# Mutating a minibinder against a CN hydrolase domain

The target was a CN hydrolase domain-containing protein from Gammaproteobacteria, and the starting design was a 63-residue minibinder.

Target sequence: MKVELAQIKGRDGDTAYNLTRALEVIATCAVDTELLILPETYITGFPTKDNIAILAEPLNGPSIQSLHAAAKARNISVAVGFAEVCDGRYFNTSLGR

Starting design: GRLRVRFEDDGDEDFITTVEVERSQIFELIRLFREWDRKQNRGKGPPPDLEHRPFIILNLKDQ

Folding the sequences together gives this model.
């Protein structure tokens, strides 16, 4: 399978910037790319103790919804990491689609 | 076989690396890319109290 690895720099704590960059990369993948891999926790950057509660999103949060829609529009899979919050706890989550 | 991937790490430029791999190698590829990414962040890692930091694969097809 053909895979693109995005060696791109994000801005820790700047979800708007990182999401915009991720959406641009998804939009510009080669036609035959099957999987795009983004850097670890790219969407939020690496959280700290002080900002994790602000940066973490639920599994159905706006950032993931935008990325999922973009991936579907290009008919590619996207591997993305993020800090998830559920019921006031932070979880390790893997989701297909 | 062992997966071998060369990553570009020359300066601050954004770069897209294209590889062709077997579907069974996808999680090892993600792990290798994560290791490279952590080195580029000068030893920064996830906070100590975050239990897990998964990659979520959006729009995943069957492996």
């Amino acid at each position: 399978m053909k895979v693109e690895l995005a060696q791109i720099k994000g801005r820790d704590g700047d979800t708007a910037y990182n999401l915009t960059r991720a959406l641009e990369v998804i939009a510009t993948c080669a036609v035959d790319t099957e999987l795009l891999i983004l850097p670890e926790t790219y969407i939020t950057g690496f959280p700290t103790k002080d900002n994790i509660a602000i940066l973490a999103e639920p599994l159905n949060g706006p950032s993931i919804q935008s990325l999922h829609a973009a991936a579907k529009a290009r008919n590619i899979s996207v591997a993305v990491g993020f800090a998830e919050v559920c019921d006031g706890r932070y979880f390790n989550t893997s989701l297909g689609r | 076989g062992r997966l071998r991937v060369r990553f570009e790490d020359d300066g601050d430029e954004d770069f897209i690396t294209t590889v062709e791999v077997e579907r069974s190698q996808i999680f090892e590829l993600i792990r290798l890319f994560r290791e490279w990414d952590r080195k580029q962040n000068r030893g920064k890692g996830p906070p100590p109290d975050l239990e897990h930091r998964p990659f979520i694969i959006l729009n995943l097809k069957d492996q």

All structures, and every verdict on whether binding rose, fell or held, came from computation rather than measurement.

The binder's first strand paired with the target's backbone from Met1 to Gln7. Its helix laid hydrophobic side chains on target Val3, Leu5 and Ile37 and formed salt bridges with target Glu40. A long loop passed target Phe46 and Tyr90, and a second strand paired with target Val78 and Val80.

Each round mutated the current lead, meaning the best design so far. Residues below are the binder's unless marked as the target's.

## The strands, helix and connecting loop

Round 1 introduced Phe15→Leu/Gly45→Val. Phe15 had packed against target Gln7 and paired with its backbone, while Gly45 had grazed target Phe46. The variant was predicted to engage the target about as tightly as the starting design, which remained the lead. Both positions kept their contacts, and backbone pairing probably did not need an aromatic ring.

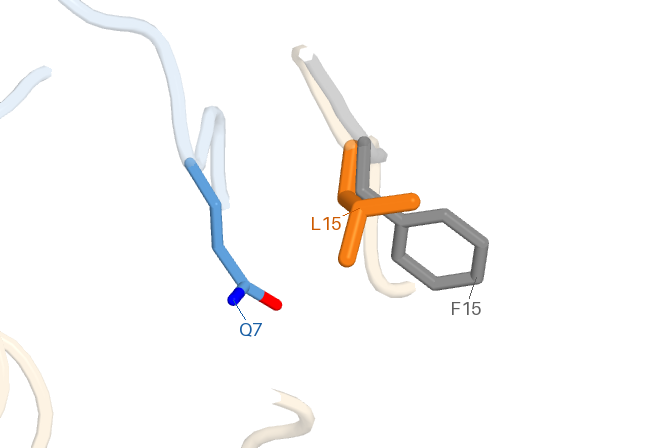
Phe15→Leu beside target Gln7, with the old side chain gray, the new one orange and target residues blue. Dashes in these pictures mark polar contacts in a single prediction; the text counts only contacts that most of the models share.

Round 2 tried Pro47→Asp/Arg53→Glu. Pro47 had rested on the target's own Pro47, and Arg53 had brushed target Asn92. Per the model, recognition probably stayed intact, and the lead did not change. Asp47 lay against target Lys49 without a salt bridge, and Glu53 made only glancing contacts, so neither acid seemed to find a strong partner.

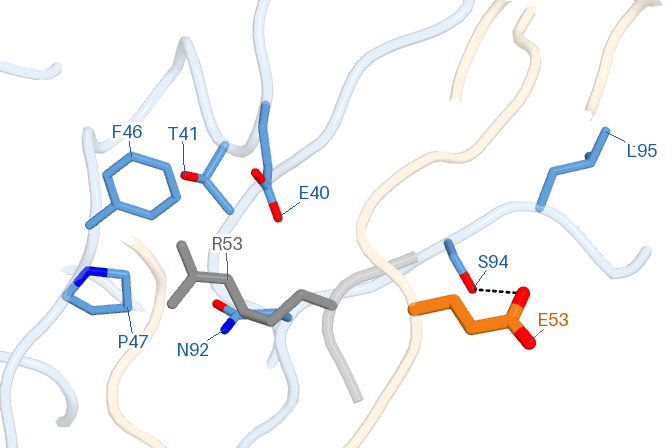
Arg53→Glu, with target Asn92, Ser94 and Leu95 among the residues drawn.

Round 3 made Phe55→Leu/Leu60→Val. Phe55 had packed on target Ala79, and Leu60 had skimmed target Ser77. With these introduced, the model showed steady binding, and the lead stood. Leu55 moved to target Ser94, Leu95 and Gly96, apparently an even trade.

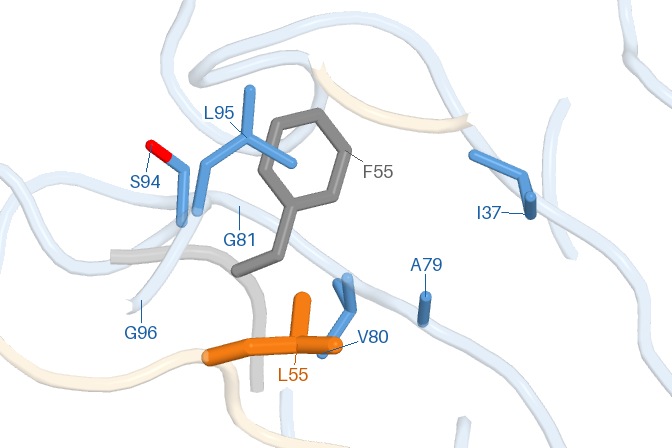
Phe55→Leu with target Ala79, Ser94, Leu95 and Gly96.

Round 4 paired Phe7→Tyr/Arg34→Lys. Phe7 had touched target Leu5 and Gln7, and Arg34 had formed a salt bridge with target Glu40. The mutations left predicted binding essentially unchanged and were not kept. Tyr7 preserved the ring's contacts. Lys34 still packed on target Glu40 but lost the bridge, which suggested that this charge pair was dispensable.

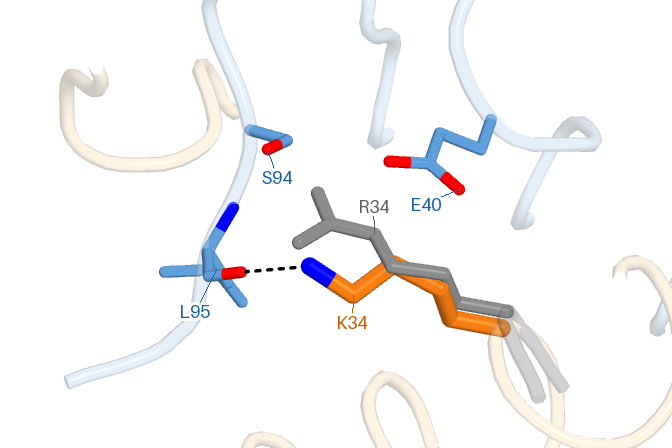
Arg34→Lys near target Glu40, Ser94 and Leu95.

Round 5 introduced Trp36→His/Asp62→Asn. Trp36 had leaned on target Gln7, while Asp62 had no lasting contact. The variant was modelled to bind about as tightly as the lead and was set aside. His36 hydrogen-bonded to target Gln7, whose amide could plausibly accept either a covering ring or a polar partner.

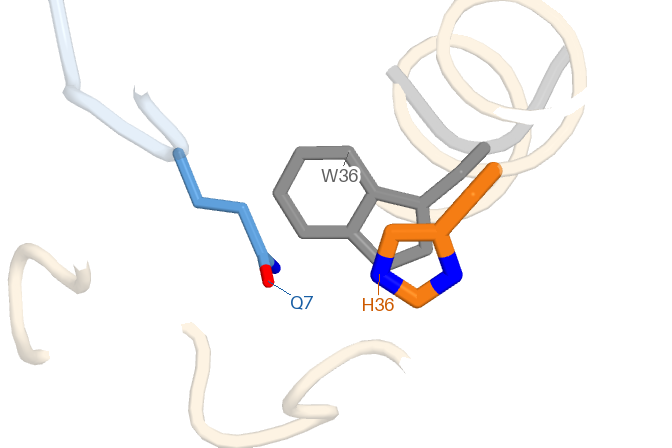
Trp36→His beside target Gln7.

## The second strand and the loop before it

Round 6 tried Val21→Phe/Ile57→Leu. Val21 had paired with the backbone of target Met1, and Ile57 had packed on target Ala79. Per the model, the pair probably impaired recognition severely, and it was dropped. No reliable pose emerged, so contacts could not explain the loss. Both mutations removed a β-branched residue, a type that favors strands, but either could have been responsible.

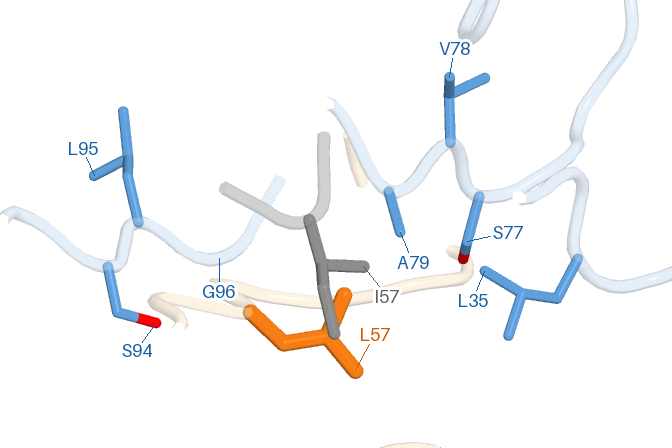
Ile57→Leu near target Val78, Ala79 and Leu95, with the variant laid onto the earlier design's pose.

Round 7 made Phe7→Tyr/Leu58→Tyr. Phe7 had lain on target Leu5 and Gln7. Leu58 had packed on target Leu67, His68 and Val80 and paired with target Val78. The forecast was steady binding, and the lead stayed. Tyr7 kept its contacts, while Tyr58 packed on target Leu95 and Arg97. Both Tyr58 and Ile56 now paired with target Gly96, so the second strand seemed to have an alternative, comparable partner.

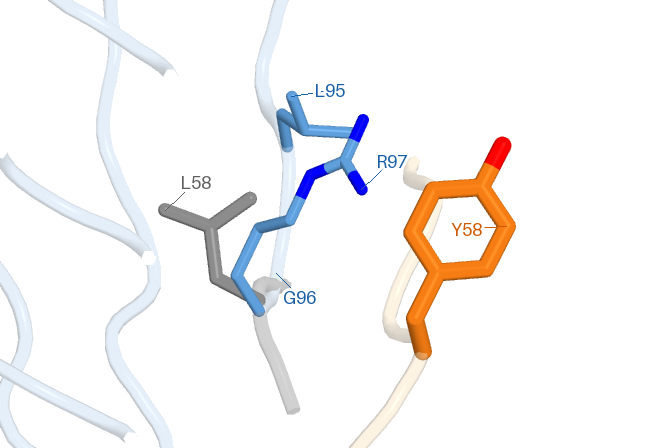
Leu58→Tyr with target Leu95, Gly96 and Arg97, the old binder laid onto the new pose.

Round 8 combined Leu50→Tyr/Ile56→Met. Leu50 had touched target Tyr90, and Ile56 had packed on target Leu59, Phe82 and Thr93 while pairing with target Val80. Computed binding was about unchanged, so neither mutation was kept. Tyr50 also reached target Pro47, Ile52 and Phe91, and Met56 traded target Thr93 for Ile64. Broader contact alone was evidently not enough.

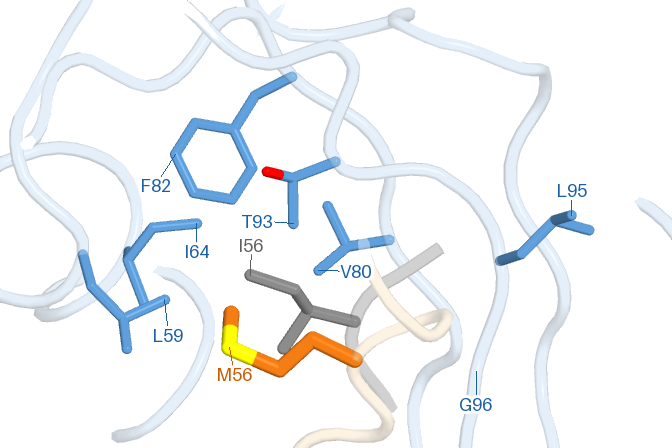
Ile56→Met among target Leu59, Ile64, Val80 and Phe82.

Round 9 introduced Glu51→Phe/Phe55→Val. Glu51 had only grazed target Tyr90, and Phe55 had rested on target Ala79. The variant was predicted to engage the target far more tightly and became the current lead. The pose shifted, with Phe51 settling among target Pro47, Ile52, Ala83, Tyr90, Phe91 and Asn92. Val55 packed on target Phe91 and Thr93 and paired with the backbone of target Asn92 and Ser94, while Pro46 reached target Glu40 and Thr41. A ring probably suited this largely hydrophobic pocket better than a carboxylate, and valine may have favored the new pairing, though neither was tested alone.

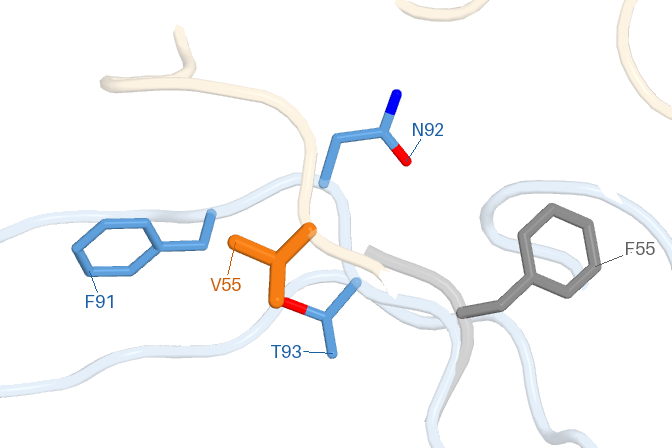
Phe55→Val with target Phe91, Asn92 and Thr93, the old binder laid onto the new pose.

## The helix and the first strand

Round 10 tried Arg34→Tyr/Lys61→Pro. In the current lead, Arg34 packed on target Glu40, and Lys61 brushed target Asn75 and Ser77. Per the model, recognition was probably impaired, and the variant was discarded. Tyr34 packed on target Pro39 and Glu40, but the pose moved. Ile56 returned to target Val80, and Pro46 left target Glu40 and Thr41. Proline's constrained backbone may have disfavored the lead's arrangement.

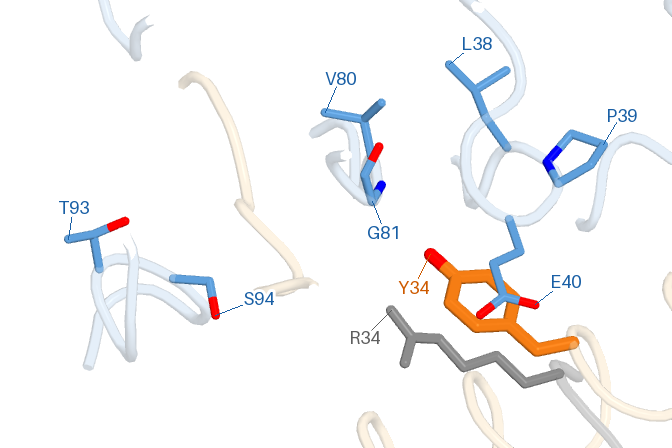
Arg34→Tyr near target Pro39, Glu40 and Ser94.

Round 11 made Phe15→His/Arg34→Tyr. Phe15 had paired with the backbone of target Gln7, and Arg34 had lain against target Glu40. This time the model showed tighter binding, and the variant became the current lead. His15 kept the pairing and also packed on target Gln7. Tyr34 covered target Pro39, Glu40 and Ser94 and hydrogen-bonded to that serine. The tyrosine may have helped only where the pose let it reach the serine, which it had not in round 10, although His15 could share the credit.

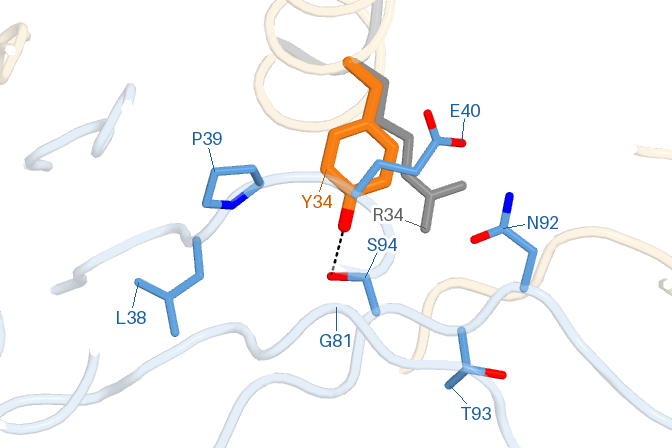
Arg34→Tyr with target Pro39, Glu40, Asn92 and Ser94.

Round 12 combined His15→Tyr/Phe51→Leu. His15 had packed and paired with target Gln7, and Phe51 had filled the pocket between target Pro47, Ile52 and Tyr90. The mutations weakened predicted binding and were not kept. Tyr15 held the same contacts, but Leu51 no longer reached target Ile52, and Leu50 lost target Pro47 and Ile52. Leucine may have underfilled the pocket, though Asp14 also lost its hydrogen bond to target Lys9.

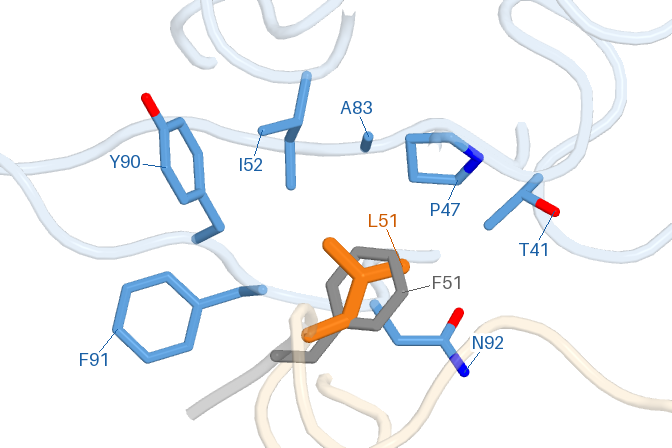
Phe51→Leu among target Pro47, Ile52, Ala83, Tyr90 and Phe91.

Round 13 introduced Glu8→Gly/Ile56→Val. Glu8 had no persistent contact in the current lead, and Ile56 only skimmed target Ser94. The variant was expected to bind about as tightly as the lead, which was retained. Gly8 made a backbone hydrogen bond to target Gln7, and Val56 remained peripheral. Neither original side chain appeared to contribute much.

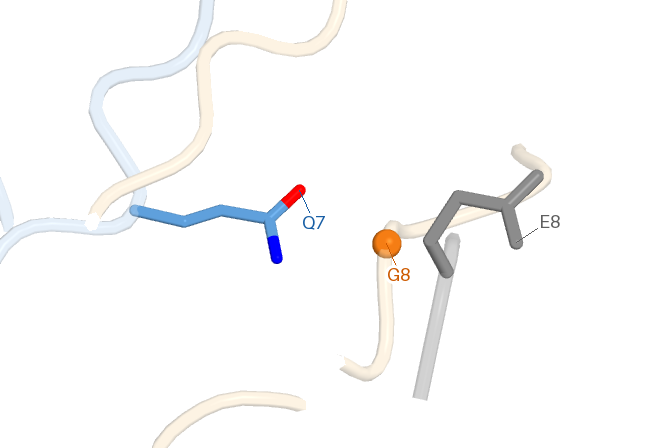
Glu8→Gly beside target Gln7.

Round 14 tried Ile16→Leu/Phe33→Met. Ile16 had packed on target Glu4 and Ala6, and Phe33 had spanned target Leu5, Ala6, Gln7, Ile37 and Pro39. Per the model, the pair probably impaired recognition, so the lead stood. Leu16 swapped target Glu4 for Val25, Met33 lost target Gln7, and Thr17 stopped packing on target Leu5. A flexible chain may have covered this patch less well than a ring, or losing β-branching may have loosened the strand.

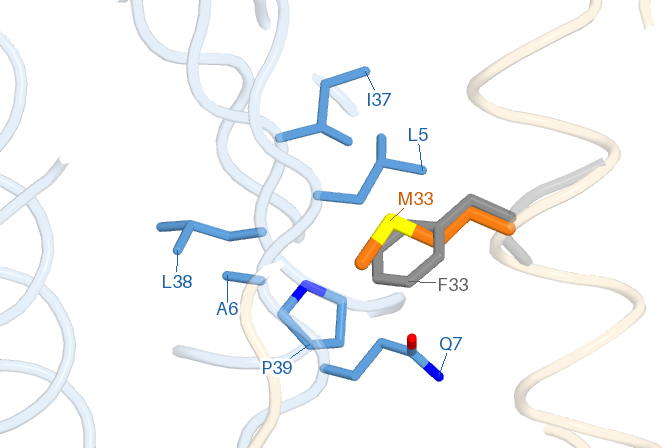
Phe33→Met with target Leu5, Ala6, Gln7, Ile37 and Pro39.

## The long loop and its neighbors

Round 15 made Lys44→Arg/His52→Lys. Lys44 had grazed target Phe46, while His52 had packed on target Arg89 and Phe91 and paired with target Tyr90. The model showed much looser binding, and the variant was dropped. Arg44 gained a salt bridge to target Asp12 and packed on target Phe46, but Lys52 scarcely touched target Phe91. The pose shifted, Ile56 went back to target Val80, and Tyr34 lost its hydrogen bond. A lysine beside target Arg89 may have been repelled, unseating the loop.

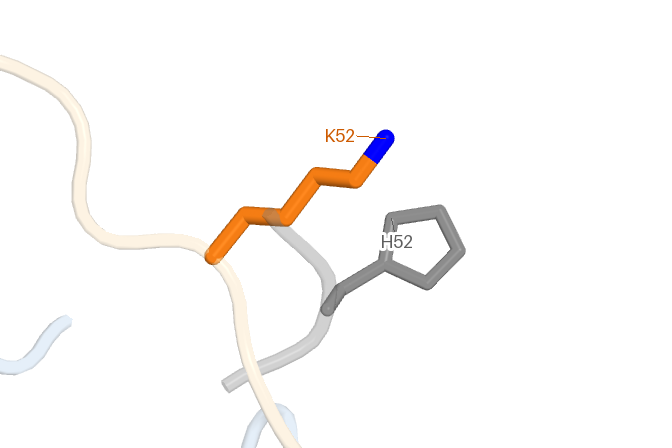
His52→Lys, with the old binder laid onto the new pose and no target residue close enough to be drawn.

Round 16 combined Arg38→Tyr/Leu50→Met. Arg38 had formed a salt bridge with target Glu40, and Leu50 had packed on target Pro47, Thr48, Lys49 and Ile52. The mutations weakened computed binding and were set aside. Tyr38 moved onto target Phe46, Met50 onto target Tyr90, and Pro46 lost its packing. The missing bridge and the rearranged loop were both plausible causes.

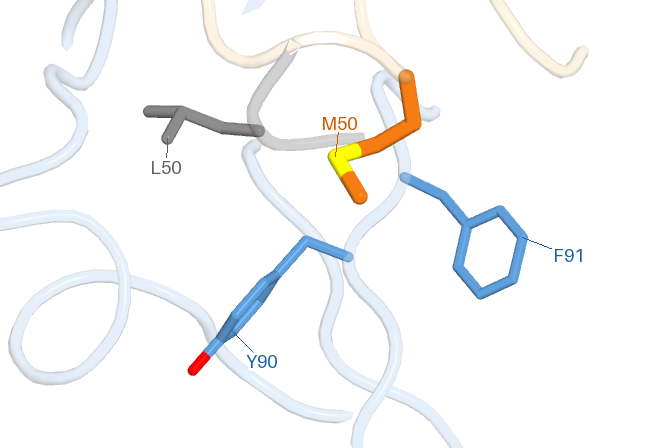
Leu50→Met with target Tyr90 and Phe91, the old binder laid onto the new pose.

Round 17 introduced Arg38→Ala/Phe51→Leu, replacing the partner of target Glu40 and the ring in the pocket by target Ile52. The variant was predicted to engage the target less tightly than the current lead and was not adopted. Ala38 made no lasting contact, Leu51 again fell short of target Ile52, and Arg53 lost its pairing with target Asn92. This echoed rounds 12 and 16 without separating the two mutations.

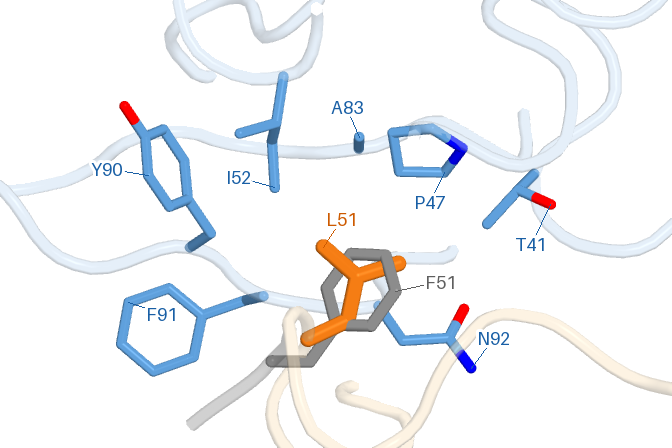
Phe51→Leu with target Pro47, Ile52, Tyr90 and Asn92.

Round 18 tried Asp12→Glu/Pro54→Lys. Asp12 had lightly touched target Lys9, and Pro54 had brushed target Asn92. Per the model, recognition was probably badly impaired, and the lead was kept. Glu12 found no stable partner. In a shifted pose, Lys54 packed on target Glu84 and paired with target Phe82, Ile56 returned to target Val80, and Tyr34 left target Ser94. Proline cannot donate a backbone hydrogen bond, so it may have been blocking this competing pairing.

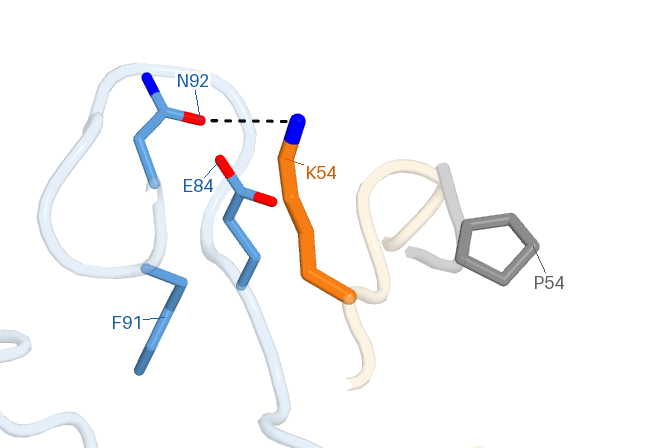
Pro54→Lys with target Glu84, Phe91 and Asn92, the old binder laid onto the new pose.

## The whole interface

The best design came from round 11 and carried Phe15→His/Arg34→Tyr/Glu51→Phe/Phe55→Val. It was predicted to bind far better than the starting design, with a confidently modelled interface.

Final design: GRLRVRFEDDGDEDHITTVEVERSQIFELIRLFYEWDRKQNRGKGPPPDLFHRPVIILNLKDQ

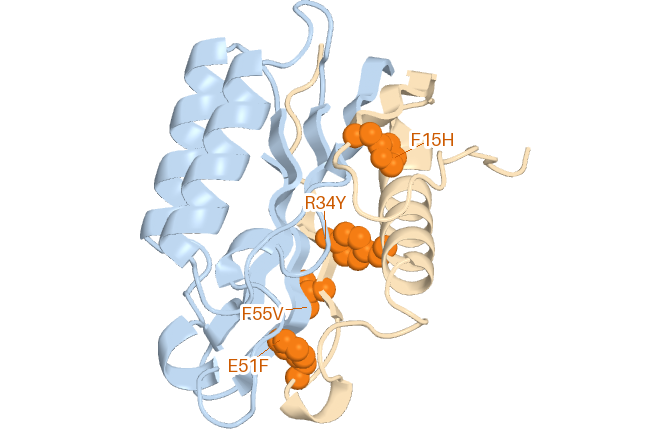
The final complex, with the target pale blue, the binder pale orange and side chains that differ from the start shown as orange spheres.

The predictions favored a binder that paired with two of the target's strands. Binder residues 15 to 21 followed target Met1 to Gln7, and residues 52 to 59 followed target Tyr90 to Gly96. The preferred design had β-branched side chains at positions 16, 21, 55 and 57, with His52 and Pro54 leading into the second strand.

Between the strands, the model favored hydrophobic cover from Ile26, Leu29, Ile30 and Phe33 over target Val3, Leu5, Leu35 and Ile37. It also preferred an aromatic ring at position 51 in the pocket by target Ile52 and Tyr90, with Leu50 alongside. Near target Glu40, it favored Arg38 for the salt bridge and a Tyr34 able to reach target Ser94.

Because mutations came in pairs, these preferences remain inferences. The predictions argued against shrinking Phe51, replacing the Phe33 ring, removing Arg38, placing lysine at 52 or 54 or proline at 61, and any change that drew the second strand back to target Val80.